# Tuning an antibody Fv against a Nonomuraea cellulose-binding protein

Target, from a cellulose binding domain-containing protein of Nonomuraea: MVQPVTLTNTSGAARTSWTVTFTLPAGHVLTGSWNAAVTVSGQTVTARNLSYNGALGPDASTAFGFQAGRPNGQTTVPSGYTCAN

Starting Fv: VH: DVQLQESGPSLVKPSQTLSLTCSVTGDSITSGYWSWIRKFPGNRLEYMGYVSPRGYTTYNPSLKSRISITRDTSKNQYYLDLNSVTTEDTATYYCANKDLVYWGQGTLVTVSA VL: DIVLTQSPATLSVTPGNSVSLSCRASQSVQMALHWYQQKSHESPRLLIKYAVLLQSGIPSRFSGSGSGTDFTLSINSVETEDFGMYFCQQTFRNTVTFGGGTKLEIK

HC and LC mark the antibody's heavy- and light-chain residues, numbered sequentially along each chain. The site has two parts. HC loops surround target D59, an acidic residue, while LC loops cover a nonpolar patch at target V2, P4 and W34 and reach target N35, Y52 and T62. All structures and binding outcomes here are computed, and none is measured.

## 1. HC S52E, LC Y50W and LC T91S

HC S52 hydrogen-bonds to target D59, LC Y50 rests against target P4 and W34, and LC T91 grazes target N35. Under these replacements, predicted affinity moves sharply downward. The mutant cannot be placed reliably. Repulsion between glutamate and target D59 is plausible, though any of the three changes could contribute.

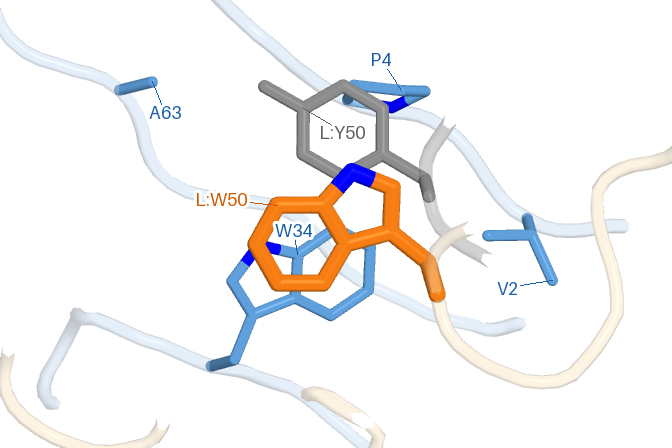
LC Y50W near target V2, P4 and W34, with the old side chain gray, the new one orange and target residues blue. Only one of the repeated predictions is pictured each time, with dashes for its possible hydrogen bonds; the description keeps to bonds found in a majority of the models.

## 2. LC T91D

LC T91 makes only glancing contact with target N35. With aspartate here, binding is expected to decrease relative to the starting design. No dependable structure emerges, and so faint an original contact does not explain the loss.

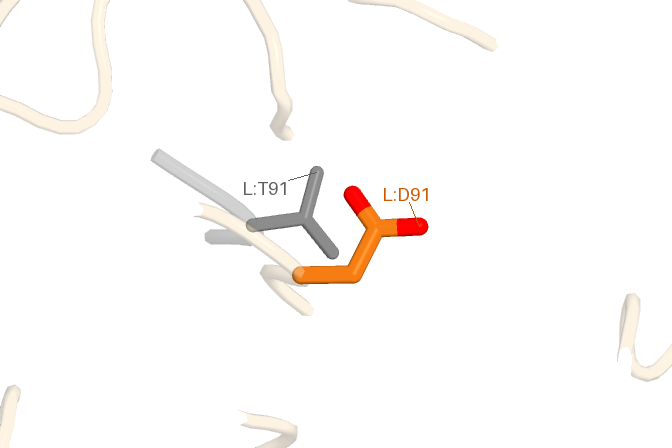
LC T91D, with no target residue close enough to draw.

## 3. HC Y56V

HC Y56 lies against target P58 and D59. The modelled grip of the valine mutant loosens greatly. Its binding geometry is uncertain, but a short, branched side chain probably cannot cover proline as an aromatic ring does.

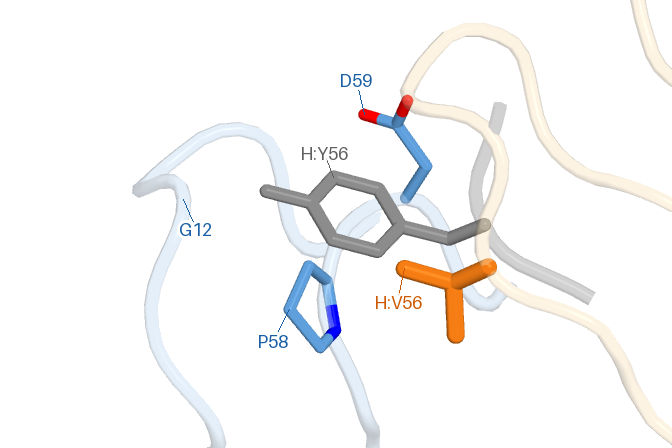
HC Y56V laid onto the earlier pose, near target P58 and D59.

## 4. HC Y33N, HC Y56E and LC Q30Y

HC Y33 hydrogen-bonds to the backbone of target D59, HC Y56 covers target P58 and D59, and LC Q30 hydrogen-bonds to the backbone of target W34 and N35. In predicted binding, this mutant is a long step backward. Its contacts cannot be assigned. Lost rings, disrupted hydrogen bonds and an acid near target D59 are all possible causes.

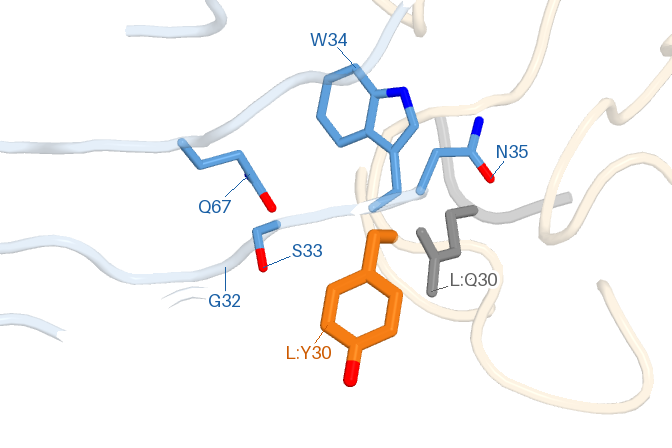
LC Q30Y near target S33, W34 and N35.

## 5. HC S52D, LC Y50F and LC R93G

HC S52 hydrogen-bonds to target D59, LC Y50 touches target P4 and W34, and LC R93 leans on target Y52. With these replacements, computed affinity falls steeply, and no trustworthy pose results. The new aspartate may repel target D59, while glycine leaves no side chain to meet target Y52.

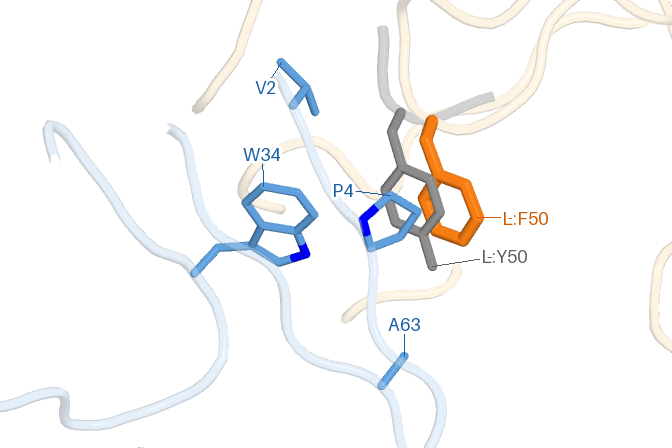
LC Y50F laid onto the earlier pose, near target P4 and W34.

## 6. LC A32E, LC A51V and LC F92G

LC A32 just reaches target W34, LC A51 has no lasting target contact, and LC F92 rests on target N35. Binding of this mutant is expected to increase relative to the start. It becomes the best design so far, and all three replacements carry forward.

LC E32 hydrogen-bonds to target W34 and N35 and lies against the tryptophan, while LC Q30 gains a hydrogen bond to target N35. Neither LC V51 nor LC G92 steadily touches the target. Tryptophan and asparagine both offer NH donors that suit a carboxylate, although this mutant cannot separate the glutamate's effect from those of the other changes.

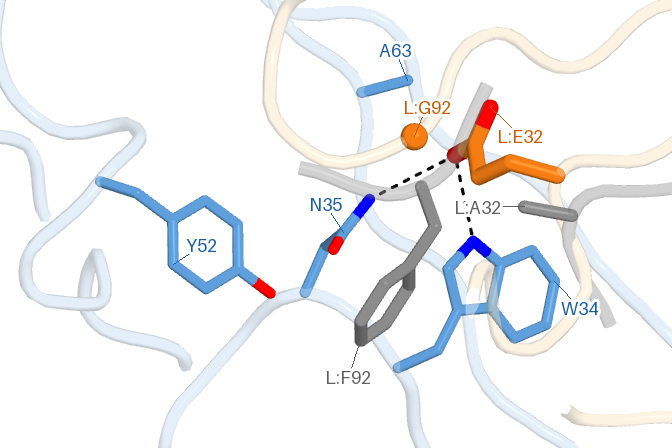
LC A32E and LC F92G near target W34, N35 and Y52.

## 7. HC Y56Q

HC Y56 spans target P58 and D59. The glutamine mutant's predicted grip loosens compared with the best design so far. HC Q56 still touches target D59 but loses target P58, supporting the idea that the ring's contact with proline matters.

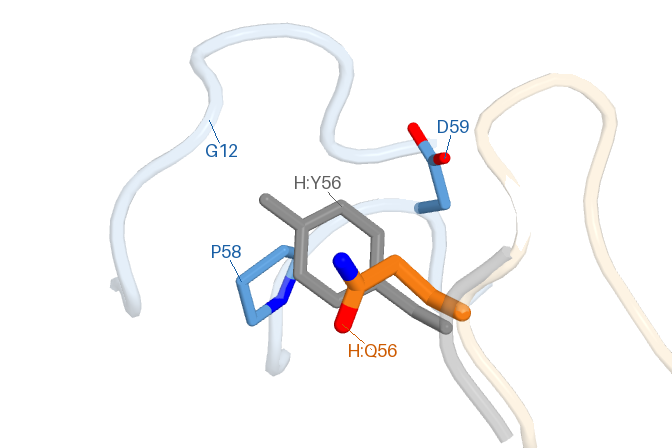
HC Y56Q near target G12, P58 and D59.

## 8. HC Y50M

HC Y50 brushes target D59, A60 and S61. In modelled binding, methionine is neither a clear gain nor a clear loss, and it is not kept. HC M50 has no steady target contact, while HC K98 gains a hydrogen bond to target S61. Either the tyrosine contributes little or the new bond may offset its removal.

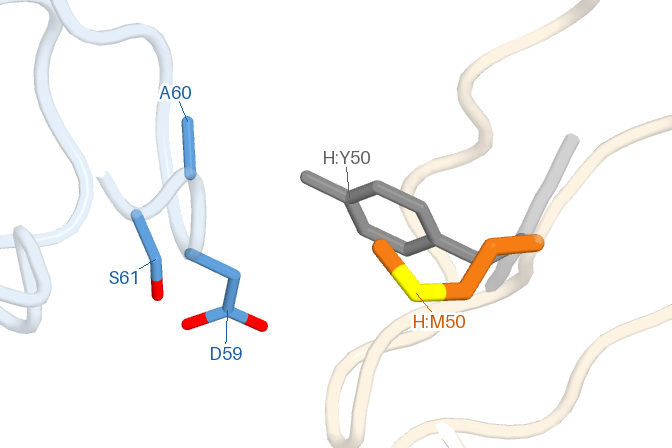
HC Y50M near target D59, A60 and S61.

## 9. LC Y50R, LC R93G and LC N94I

LC Y50 meets target P4 and W34, LC R93 meets target Y52, and LC N94 hydrogen-bonds to target T62. Under these replacements, predicted affinity drops far below that of the best design so far. The pose is unresolved. Charge on a nonpolar patch, a missing side chain and isoleucine's lack of a polar group could each be costly.

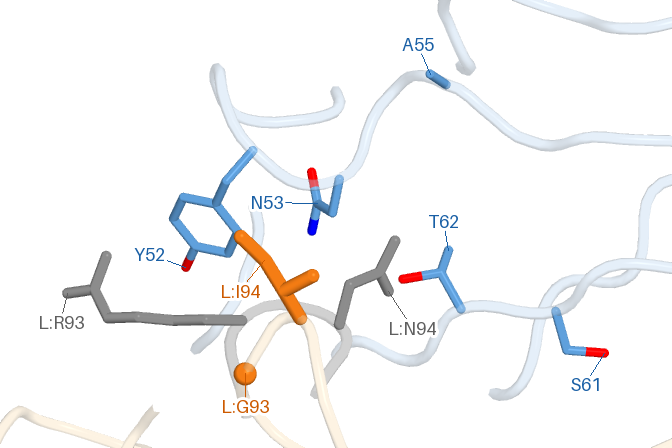
LC N94I and LC R93G laid onto the earlier pose, near target Y52, N53 and T62.

## 10. LC E32D

LC E32 hydrogen-bonds to target W34 and N35 and also presses against the tryptophan. With aspartate, binding is expected to increase relative to the best design so far, so this replacement carries forward.

LC D32 keeps the hydrogen bonds but gives up the packing, so contacts alone do not explain the gain. Being one methylene shorter, aspartate may present the same carboxylate while sacrificing less freedom of motion on binding.

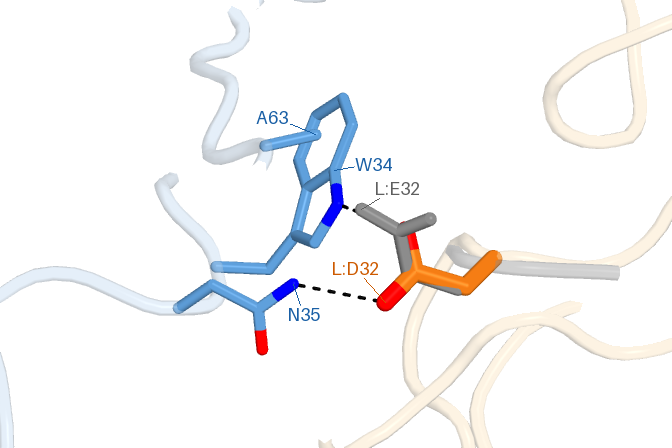
LC E32D near target W34 and N35.

## 11. HC S52N, HC P53A and HC Y56L

All three original residues border target D59: HC S52 hydrogen-bonds to it, HC P53 skims it, and HC Y56 covers it along with target P58. This mutant's computed grip loosens markedly, and its placement is unreliable. Changing side-chain shapes while removing a loop-stiffening proline may spoil the fit.

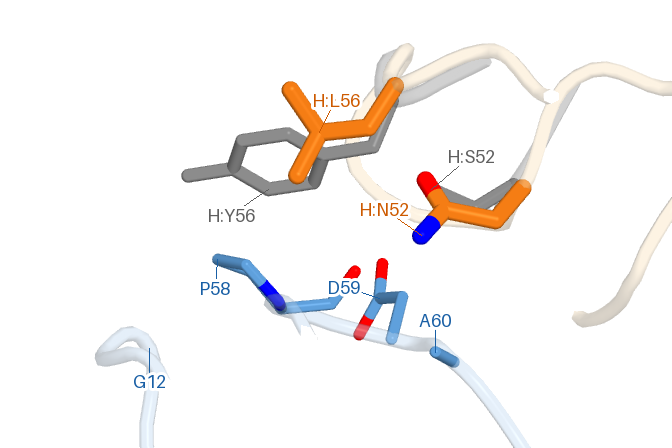
HC Y56L and HC S52N laid onto the earlier pose, near target P58 and D59.

## 12. HC K98M, LC D32P and LC L53D

HC K98 lightly touches target S61, LC D32 hydrogen-bonds to target W34 and N35, and LC L53 sits against target P4. For predicted binding, this mutant is a large step backward.

HC M98 and LC D53 make no steady target contact, and LC P32 touches target W34 without hydrogen bonding. LC Q30 loses its bonds to target N35 and Y52, and the HC R54 backbone loses its bond to target D59. These losses probably outweigh a new contact between LC N94 and target N53.

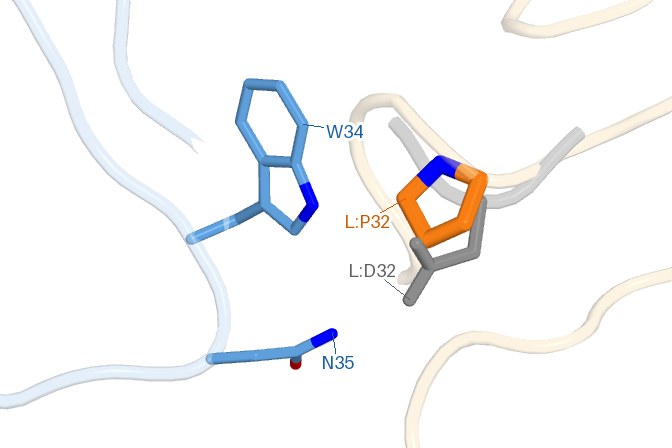
LC D32P near target W34 and N35.

## 13. LC D32G, LC Y50N and LC N94R

LC D32 hydrogen-bonds to target W34 and N35, LC Y50 covers target P4 and W34, and LC N94 hydrogen-bonds to target T62. Under these replacements, modelled affinity moves far downward.

LC N50 retains the tyrosine's partners, but LC G32 only grazes target W34, and LC R94 scarcely reaches target Y52. LC Q30 again loses its bonds to target N35 and Y52, suggesting that the LC hydrogen bonds depend on one another.

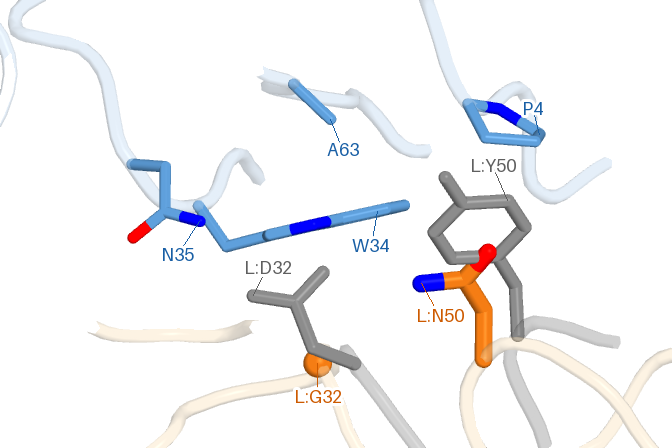
LC Y50N and LC D32G near target P4, W34 and N35.

## 14. HC Y33R, HC S52K and HC P53K

HC Y33 and HC S52 hydrogen-bond to target D59, which HC P53 brushes. Binding of this mutant is expected to decrease greatly, and no credible pose is found. Although positive charge might seem to suit an aspartate, three long basic side chains beside HC R54 may crowd the site and repel each other.

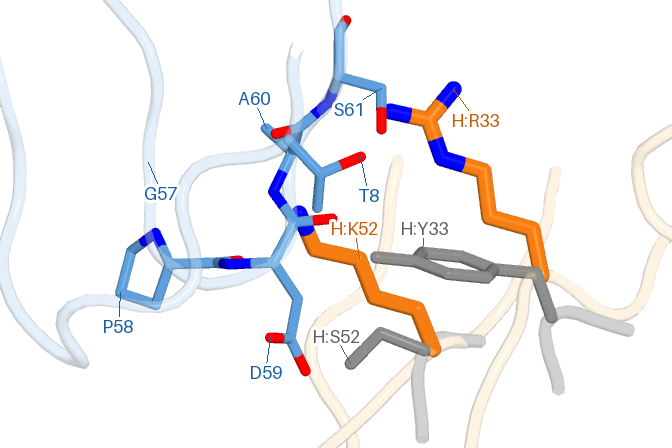
HC S52K and HC Y33R laid onto the earlier pose, near target P58, D59 and A60.

## 15. LC L53F

LC L53 nestles against target P4. The phenylalanine mutant's predicted grip loosens. LC F53 reaches both target V2 and P4, but LC Y50 loses its packing against target W34. The larger ring may gain its contact at a neighbour's expense.

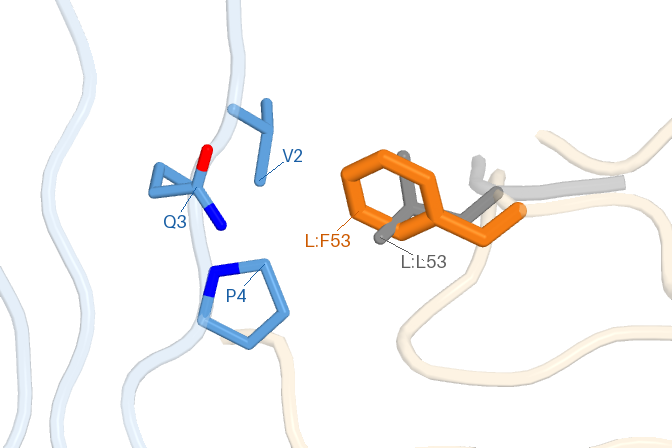
LC L53F near target V2, Q3 and P4.

## 16. LC L53V

Here valine replaces the leucine that touches target P4. In computed binding, this is a step backward from the best design so far. LC V53 loses target P4 and only skims target V2, probably because it is too short.

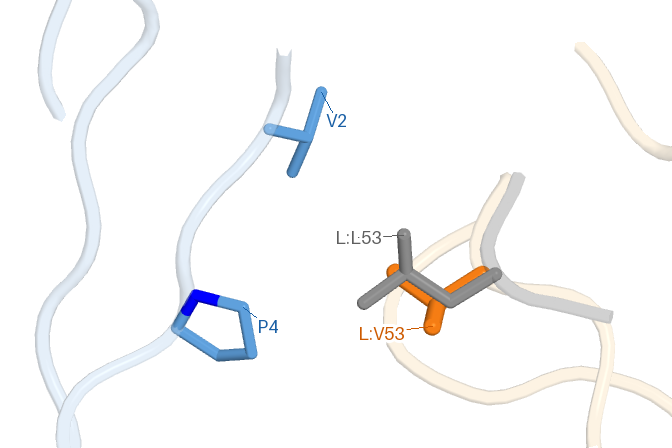
LC L53V near target V2 and P4.

## The resulting design and what the target wants

The overall best is mutant 10, which differs from the start by LC A32D, LC A51V and LC F92G. It is predicted to bind far better than the starting Fv, with moderate confidence in the modelled interface.

Final Fv: VH: DVQLQESGPSLVKPSQTLSLTCSVTGDSITSGYWSWIRKFPGNRLEYMGYVSPRGYTTYNPSLKSRISITRDTSKNQYYLDLNSVTTEDTATYYCANKDLVYWGQGTLVTVSA VL: DIVLTQSPATLSVTPGNSVSLSCRASQSVQMDLHWYQQKSHESPRLLIKYVVLLQSGIPSRFSGSGSGTDFTLSINSVETEDFGMYFCQQTGRNTVTFGGGTKLEIK

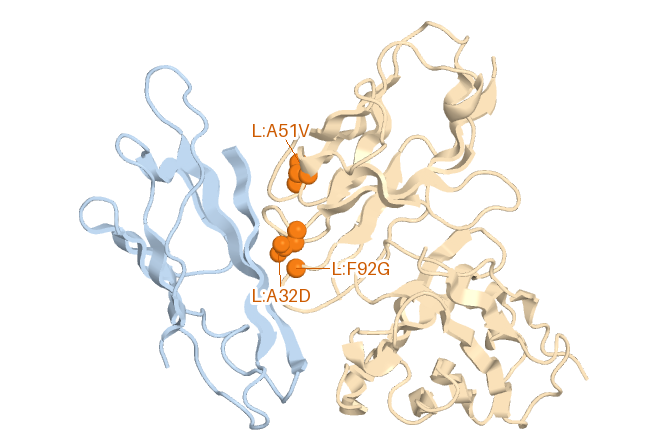
The final complex, with the target pale blue, the binder pale orange and side chains that differ from the start as orange spheres.

At target W34 and N35, the predictions favor a short hydrogen-bond acceptor, LC D32, alongside polar LC Q30. Aspartate over glutamate is the only gain traced to a single replacement, and the separate contributions of LC V51 and LC G92 remain unknown.

Around target D59, they favor the original arrangement: aromatic HC Y33 and small HC S52 for hydrogen bonds, HC R54 for a salt bridge, and the HC Y56 ring against target P58. Of these, only HC Y56 is tested alone, and HC R54 is never replaced.

On the nonpolar patch, they favor medium-sized LC L53 over phenylalanine or valine, with LC M31, LC Y50 and LC V52 supplying further packing. LC R93 and LC N94 add contacts with target Y52 and T62.

The predictions argue against removing the HC Y56 ring or putting aspartate at LC 91. Less directly, combined replacements warn against charged or larger residues at HC 52 and against giving up the hydrogen bonds at LC 32.